Q: The target is the tail fiber assembly protein from the Citrobacter freundii complex, perhaps one domain of it, and the binder is a nanobody. Residues are numbered sequentially along each chain.
Target sequence: MDSQFYWSPSLGGFLLASDKQIRLESSTWPADAVEINDAVAATFMSKPAVGQVLGNVNGEPAWVDAYQAGLPRDIDRQNRINTATQYIDSMQWRDKALTGRLGENDLKKYGQWIDYIDELKALDIAEPVTWPYMPE
Starting nanobody: EVQLVESGGGLVQPGGSLRLSCAASGFTISKYYMSWVRQAPGKGLEWVSYISSGKGNTNYADSVKGRFTISRDNSKNTLYLQMNSLRAEDTASYYCARNYYDFLAFAVWGQGTLVTVSS

This is the structural model for those sequences.
């Protein structure tokens, strides 16, 4: 069984099997990720019809109405946090800061991205939210 | 206002090379995972490659690994796909797409550019 793809019901997205090791090392591999048939993945990687987005219905990928459902706010928040975490990791800001190799401009940017993540975590998602803007 | 525009497709012989471009507007390309996907005539979609946000880690489908190279030029806000050692089975419409977060899911798509590999 050589599926190229995994599906995370909790995050509502597909991941590459070949990324599993590096994502486990960076703590960005979802615990609920399951192998998914390549044809099913291809269907839901396709361009959505107007007014639809990829969603999760009863644990399975599905097209859902963008105007009515979108991702649950806690899942959307976690996806935004994961994206910011991966951006920070890709820039190696943590390791450079720990070793004294992060320059003043990059240290400022790193702080802005950490503040962004902190803002996301602090949102009261029981209410409708205004998402903070991603740093420049 | 967010837009992706592909170019560089055409007719090429087997074994040849071609470089596709994707000009992005309305957003900063380096802040997003970006992908190339393709669809051969009468076939399903096939994801080809991504480049990550930030420093730009890359990954490829097994079918193109070693022959195709994804890259971007942040100063031009443009994504590229260098395709070498082209084969008939690479014939497809190629689309650049912006990933939804770090997943292989795409809400922003270009119109596509056709690559035909034929003698």
């Amino acid at each position: 069984m050589d599926s190229q793809f995994y599906w995370s019901p909790s995050l509502g997205g597909f991941l590459l099997a070949s990324d599993k090791q590096i994502r486990l090392e960076s703590s960005t591999w979802p615990a609920d990720a399951v192998e998914i048939n390549d044809a099913v993945a291809a269907t839901f990687m396709s361009k959505p019809a107007v007014g639809q987005v990829l969603g999760n219905v009863n644990g399975e990928p599905a097209w859902v109405d963008a105007y009515q459902a979108g991702l649950p706010r806690d899942i959307d928040r976690q996806n935004r946090i994961n994206t910011a975490t991966q951006y920070i990791d890709s820039m190696q800001w943590r390791d450079k800061a720990l070793t004294g190799r992060l320059g003043e401009n990059d240290l400022k940017k790193y702080g802005q991205w950490i503040d962004y993540i902190d803002e996301l975590k602090a949102l009261d998602i029981a209410e409708p939210v205004t998402w903070p803007y991603m740093p420049e | 206002e967010v837009q992706l525009v592909e170019s560089g497709g055409g007719l090429v012989q087997p074994g040849g090379s071609l470089r596709l471009s994707c000009a992005a507007s309305g957003f900063t390309i380096s802040k997003y995972y970006m992908s190339w996907v393709r669809q051969a005539p009468g076939k399903g979609l096939e994801w080809v490659s991504y480049i990550s946000s930030g420093k730009g880690n890359t990954n490829y489908a097994d079918s193109v690994k070693g022959r195709f190279t994804i890259s971007r030029d942040n100063s031009k806000n443009t994504l590229y796909l260098q395709m070498n050692s082209l084969r008939a089975e690479d014939t497809a419409s190629y689309y650049c797409a912006r990933n939804y977060y770090d997943f292989l899911a795409f809400a922003v798509w270009g119109q596509g550019t056709l690559v035909t590999v034929s003698s």
How does the starting design sit?

A: Its third loop does much of the work. Leu104 lies among the target's Phe5, Phe14, Leu16 and Met45, Phe103 covers Leu11 to Leu15, and Asp102 forms a salt bridge with the target's Arg23. Tyr50 and Asn59 reach Leu16 and Asp19, while Lys31 touches the target's tail end near Glu136. Structures and effects alike are computed, the effects from interface scores, and nothing here is measured.

Q: Take tyrosine 50 to arginine with tyrosine 101 to glutamine. Tyr50 packs on the target's Leu16 and hydrogen-bonds to Asp19; Tyr101 bonds to Asp76 and Arg80. Is this mutant predicted to leave the target bound more firmly than the running best does?

A: No, far less firmly, by the prediction, so the start remains the running best. The model finds no dependable pose, so new contacts can't be read. Arginine's charge probably suits greasy Leu16 poorly, but the two changes can't be separated.

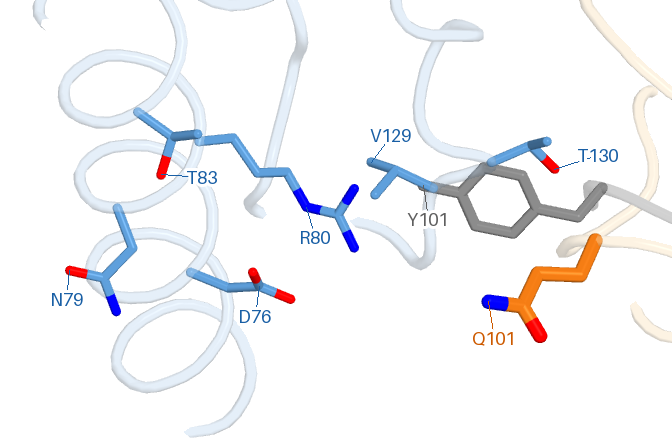
Tyrosine 101 to glutamine near the target's Asp76, Asn79 and Arg80, with the old side chain gray, the new one orange and the target's residues blue. Throughout, dashed lines are the polar contacts of just the one model drawn; some don't hold up in repeat predictions, and the text doesn't count them.

Q: Next, serine 53 to arginine and leucine 104 to tyrosine. Ser53 has a backbone hydrogen bond to the target's Ser90; Leu104 packs on Phe5, Phe14, Leu16 and Met45. For predicted binding, is that an upgrade or a downgrade?

A: A steep downgrade, as modelled, and it is set aside. Again no pose is trustworthy. Tyrosine is bulkier than leucine and may crowd those greasy neighbors, though the arginine could share the blame.

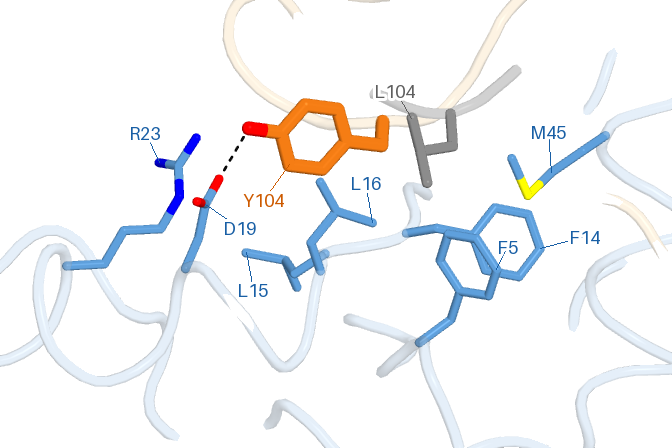
Leucine 104 to tyrosine beside the target's Phe5, Phe14, Leu16 and Met45.

Q: Keep serine 53 to arginine, but pair it with tyrosine 100 to valine. Tyr100 packs on the target's Leu71. How does predicted binding shift, if at all?

A: It doesn't shift appreciably in the prediction, and the running best stays. The pose moves: Arg53 bonds to and packs on the target's Tyr133, Val100 meets Pro128, and Lys31 loses contacts with Trp113, Met134 and Glu136. The gains and losses may roughly cancel.

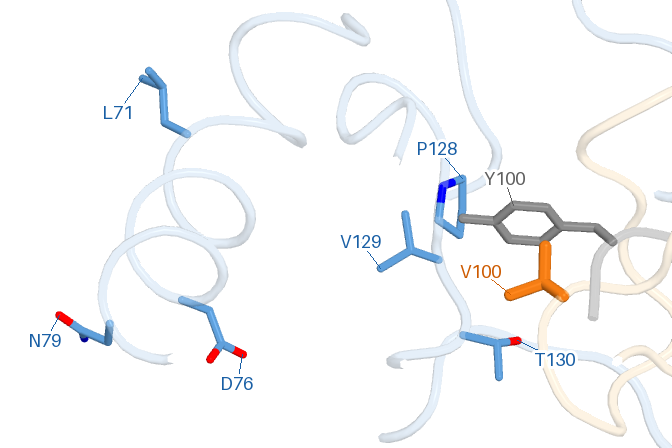
Tyrosine 100 to valine near the target's Leu71, Asn79 and Pro128.

Q: What about serine 30 to aspartate with tyrosine 50 to tryptophan? Ser30 only grazes the target's Tyr87, and Tyr50 touches Leu16 and Asp19. Is the binder predicted to become less sticky toward the target?

A: Yes, much less sticky, according to the model, so this mutant is dropped. Trp50 still packs on Leu16 but loses Asp19, and Asp30 has no lasting contact. Tyr33 also loses its hydrogen bond to the target's Gln86. Losing the polar partner at Asp19 may matter, though the changes came together.

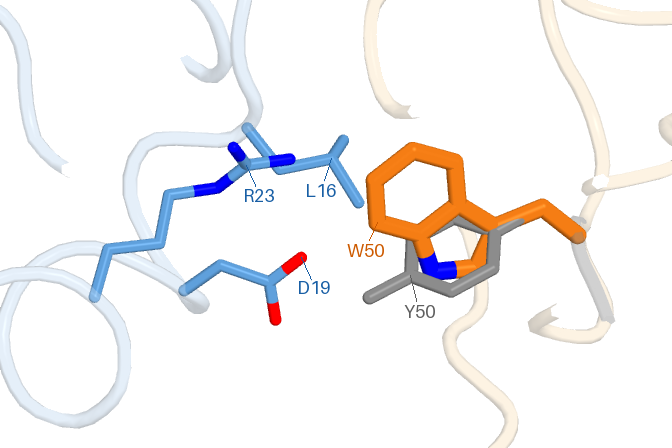
Tyrosine 50 to tryptophan by the target's Leu16, Asp19 and Arg23.

Q: Could tyrosine 50 to serine plus aspartate 102 to asparagine give a tighter predicted hold? Tyr50 has the contacts just described; Asp102 pairs with the target's Arg23 and bonds to Gln86.

A: No, a far looser hold is predicted, and the running best stands. No reliable pose emerges. Asparagine lacks the negative charge needed for a salt bridge with Arg23, a likely cost, but serine is also much smaller than tyrosine, and the pair can't be untangled.

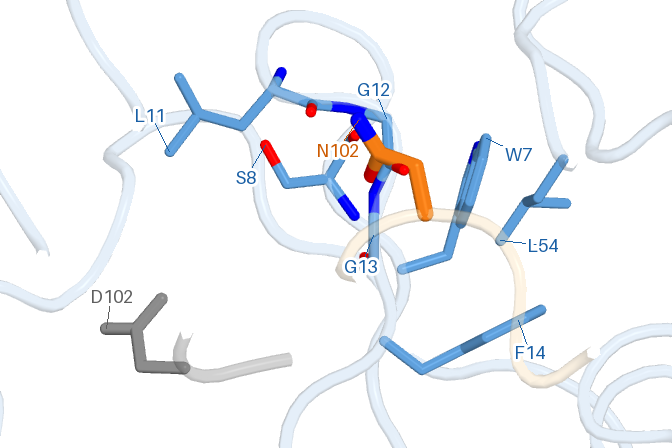
Aspartate 102 to asparagine, with the variant laid onto the earlier design's pose, near the target's Leu11, Gly13 and Phe14.

Q: Now tyrosine 33 to tryptophan and phenylalanine 106 to isoleucine. Tyr33 hydrogen-bonds to the target's Gln86; Phe106 packs on Met45. Does the prediction have this mutant binding more firmly than the running best?

A: No, far less firmly, as computed, and it goes no further. The pose is too uncertain to show contacts. Isoleucine is smaller than phenylalanine and may cover Met45 less well, but either change could be responsible.

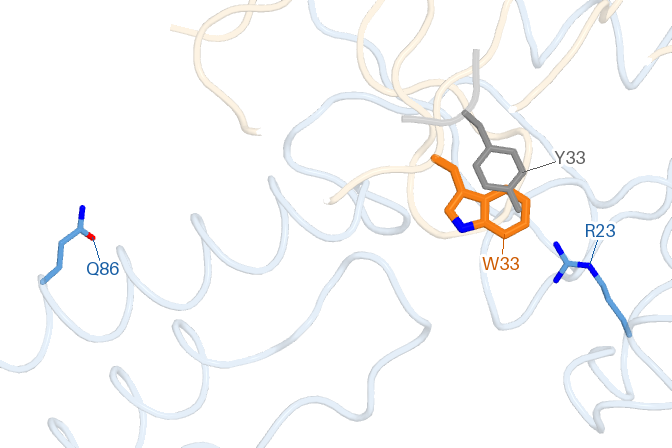
Tyrosine 33 to tryptophan beside the target's Arg23 and Gln86.

Q: Glycine 54 to proline and tyrosine 101 to phenylalanine: a predicted upgrade or a downgrade? Gly54 brushes the target's Tyr87, Ser90 and Met91, while Tyr101 bonds to Asp76 and Arg80 and packs on Asn79.

A: Neither; the model calls it a sideways move, so the running best is unchanged. Neither new residue keeps a steady contact, and Lys31 loses its own. Phenylalanine lacks the hydroxyl for Tyr101's hydrogen bonds, yet the even result hints that those bonds add little.

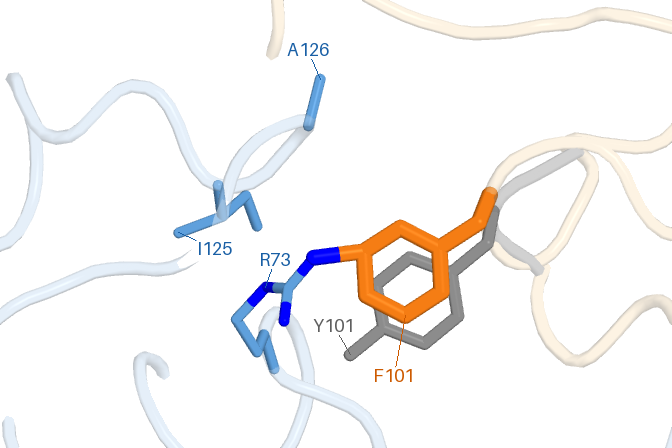
Tyrosine 101 to phenylalanine, with the old binder laid onto the new pose, near the target's Arg73, Ile125 and Ala126.

Q: How is binding predicted to shift with tyrosine 33 to aspartate and tyrosine 100 to lysine? The old residues touch the target's Gln86 and Leu71 respectively.

A: It barely shifts, in the model's estimate, and the running best holds. The pose moves again. Asp33 finds no firm partner, Lys100 hydrogen-bonds to the backbone of the target's Gly12, and Lys31's contacts vanish. The new bond may offset some of the losses.

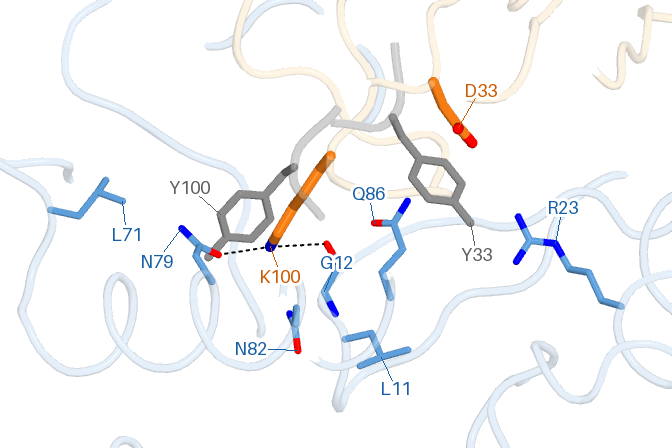
Tyrosine 33 to aspartate and tyrosine 100 to lysine near the target's Gly12, Leu71 and Gln86.

Q: Then phenylalanine 103 to proline with leucine 104 to aspartate. Phe103 packs on the target's Leu11, Phe14 and Leu15; Leu104 sits among Phe5, Phe14, Leu16 and Met45. Is the binder predicted to be less sticky?

A: Yes, far less sticky, by computation, and the mutant is discarded. No pose is dependable. A charged aspartate among greasy residues is a plausible culprit, but proline changes the loop too.

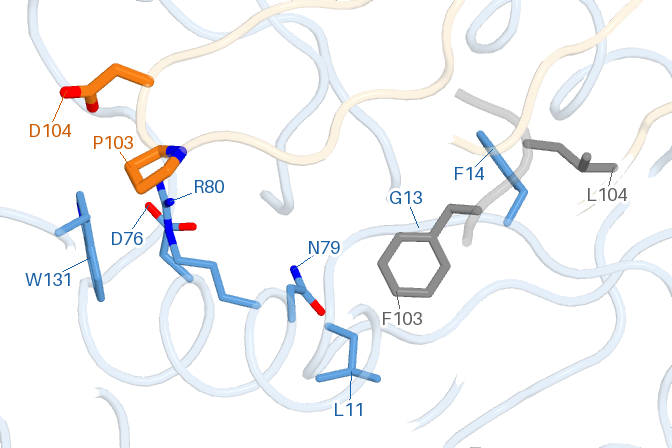
Phenylalanine 103 to proline and leucine 104 to aspartate, with the variant laid onto the earlier design's pose, near the target's Leu11, Gly13 and Phe14.

Q: Could tyrosine 33 to tryptophan, this time with tyrosine 100 to glutamine, tighten the predicted hold? Tyr33 bonds to the target's Gln86, and Tyr100 packs on Leu71.

A: Yes, a tighter hold is predicted, and this mutant becomes the running best. Trp33 keeps the bond to Gln86 and also packs on it, perhaps helped by its larger aromatic surface. Gln100 has no steady contact, but Tyr101 now covers Leu71, and Ser53 bonds to Gln86.

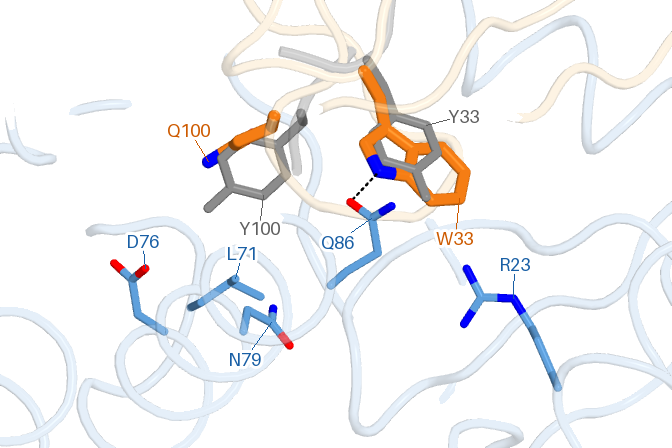
Tyrosine 33 to tryptophan and tyrosine 100 to glutamine by the target's Leu71, Asn79 and Gln86.

Q: On that background, try serine 53 to isoleucine and phenylalanine 106 to tyrosine. Ser53 bonds to the target's Gln86 and, through its backbone, Ser90; Phe106 packs on Met45. Is binding predicted to be firmer than in the running best?

A: Yes, more firmly bound, the model suggests, and both changes carry forward. Ile53 trades its hydrogen bonds for packing on Gln86 and Tyr87, which suits a greasy side chain. Tyr106 stays on Met45. Which change helps more is unknown.

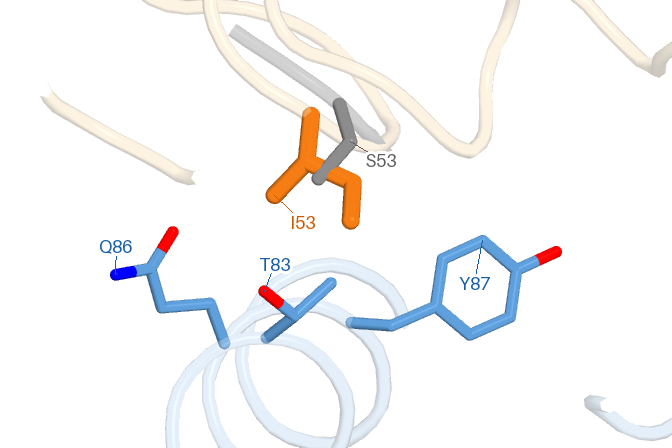
Serine 53 to isoleucine near the target's Thr83, Gln86 and Tyr87.

Q: Glycine 54 to serine with leucine 104 to isoleucine: predicted upgrade or downgrade? Gly54 only grazes the target's Tyr87 and Ser90, and Leu104 has its usual greasy neighbors.

A: A downgrade, as predicted, though not a collapse; the running best stays. Ile104 keeps every contact leucine had, and Ser54 merely grazes Gln86 and Ser90. Phe103 loses Gly12 and Leu15, and Lys31 loses Glu136. The contacts don't show which change is to blame.

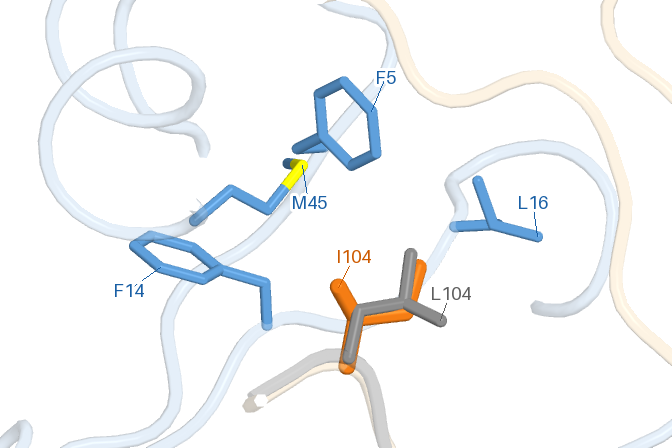
Leucine 104 to isoleucine among the target's Phe5, Phe14, Leu16 and Met45.

Q: How does predicted binding shift with aspartate 102 to glycine and tyrosine 106 to leucine? Asp102 holds the target's Arg23 and Gln86; Tyr106 packs on Met45.

A: It shifts sharply downward in the prediction, so neither change is kept. No confident contacts remain to read. Glycine has no charge to pair with Arg23, which probably hurts, but the loss of the ring at 106 may contribute.

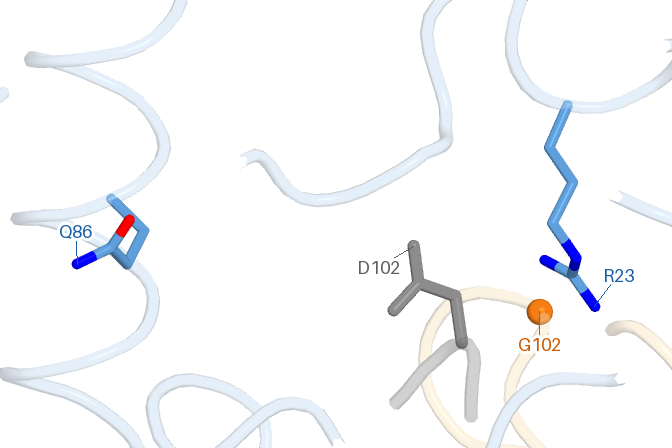
Aspartate 102 to glycine beside the target's Arg23 and Gln86.

Q: And isoleucine 29 to phenylalanine with tyrosine 101 to glycine? Ile29 has no steady contact; Tyr101 bonds to the target's Asp76 and packs on Asn79 and Arg80. Is the binder predicted to become less sticky?

A: No, stickier, in the model's view, and this mutant becomes the running best. Yet neither new residue touches the target steadily, and Asp102 loses its bond to Gln86. The contacts don't explain the gain.

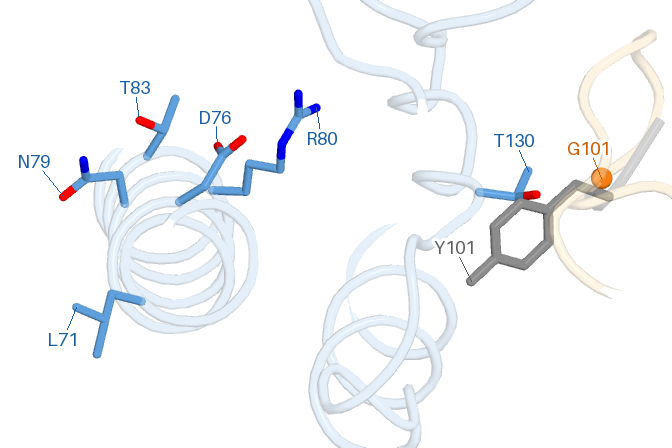
Tyrosine 101 to glycine near the target's Asp76, Asn79 and Arg80.

Q: Last, could phenylalanine 103 to tyrosine and leucine 104 to histidine tighten the predicted hold? Phe103 now packs on the target's Leu11 and Gly13; Leu104 is placed as before.

A: No, the hold is predicted to stay similar, and the running best is kept. Tyr103 adds a hydrogen bond to Leu11's backbone, while His104 keeps Phe14, Leu16 and Met45 but loses Phe5. Those effects may balance.

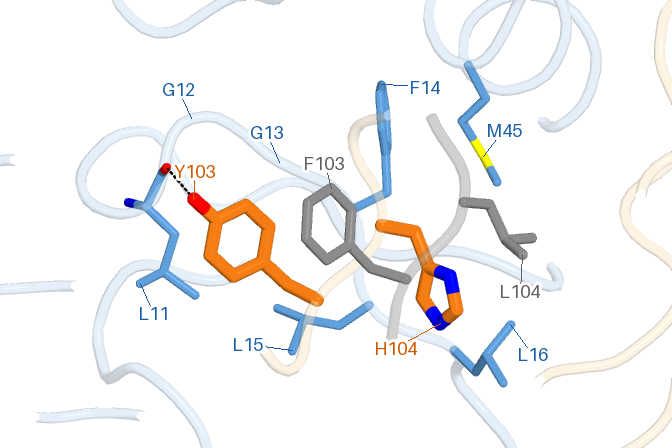
Phenylalanine 103 to tyrosine and leucine 104 to histidine near the target's Leu11, Phe14, Leu16 and Met45.

Q: Which design ends up best?

A: The one carrying Phe29, Trp33, Ile53, Gln100, Gly101 and Tyr106, predicted to bind far better than the start.
Final sequence: EVQLVESGGGLVQPGGSLRLSCAASGFTFSKYWMSWVRQAPGKGLEWVSYISIGKGNTNYADSVKGRFTISRDNSKNTLYLQMNSLRAEDTASYYCARNQGDFLAYAVWGQGTLVTVSS

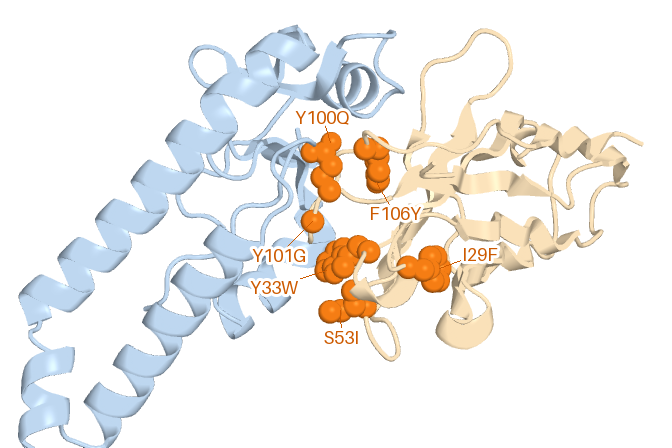
The whole final complex, with the target pale blue, the binder pale orange and the side chains that differ from the start as orange spheres.

Q: So what does this target want from a binder?

A: The predictions favor a greasy side chain at 104, facing Phe5, Phe14, Leu16 and Met45. Leucine serves best so far, histidine is tolerated alongside Tyr103, and tyrosine or aspartate appears only in failing pairs. They favor an aromatic at 106 over Met45, since isoleucine and leucine both sit in mutants that fare far worse. Keep Asp102 for Arg23 and Tyr50 for Leu16 and Asp19; every mutant replacing either does far worse, though always with a second change. Tryptophan at 33 and isoleucine at 53 look promising near Gln86, again only in pairs. Positions 100 and 101 seem freer, so their contacts are poor guides. Above all, avoid putting charge into the greasy patch or removing it opposite Arg23.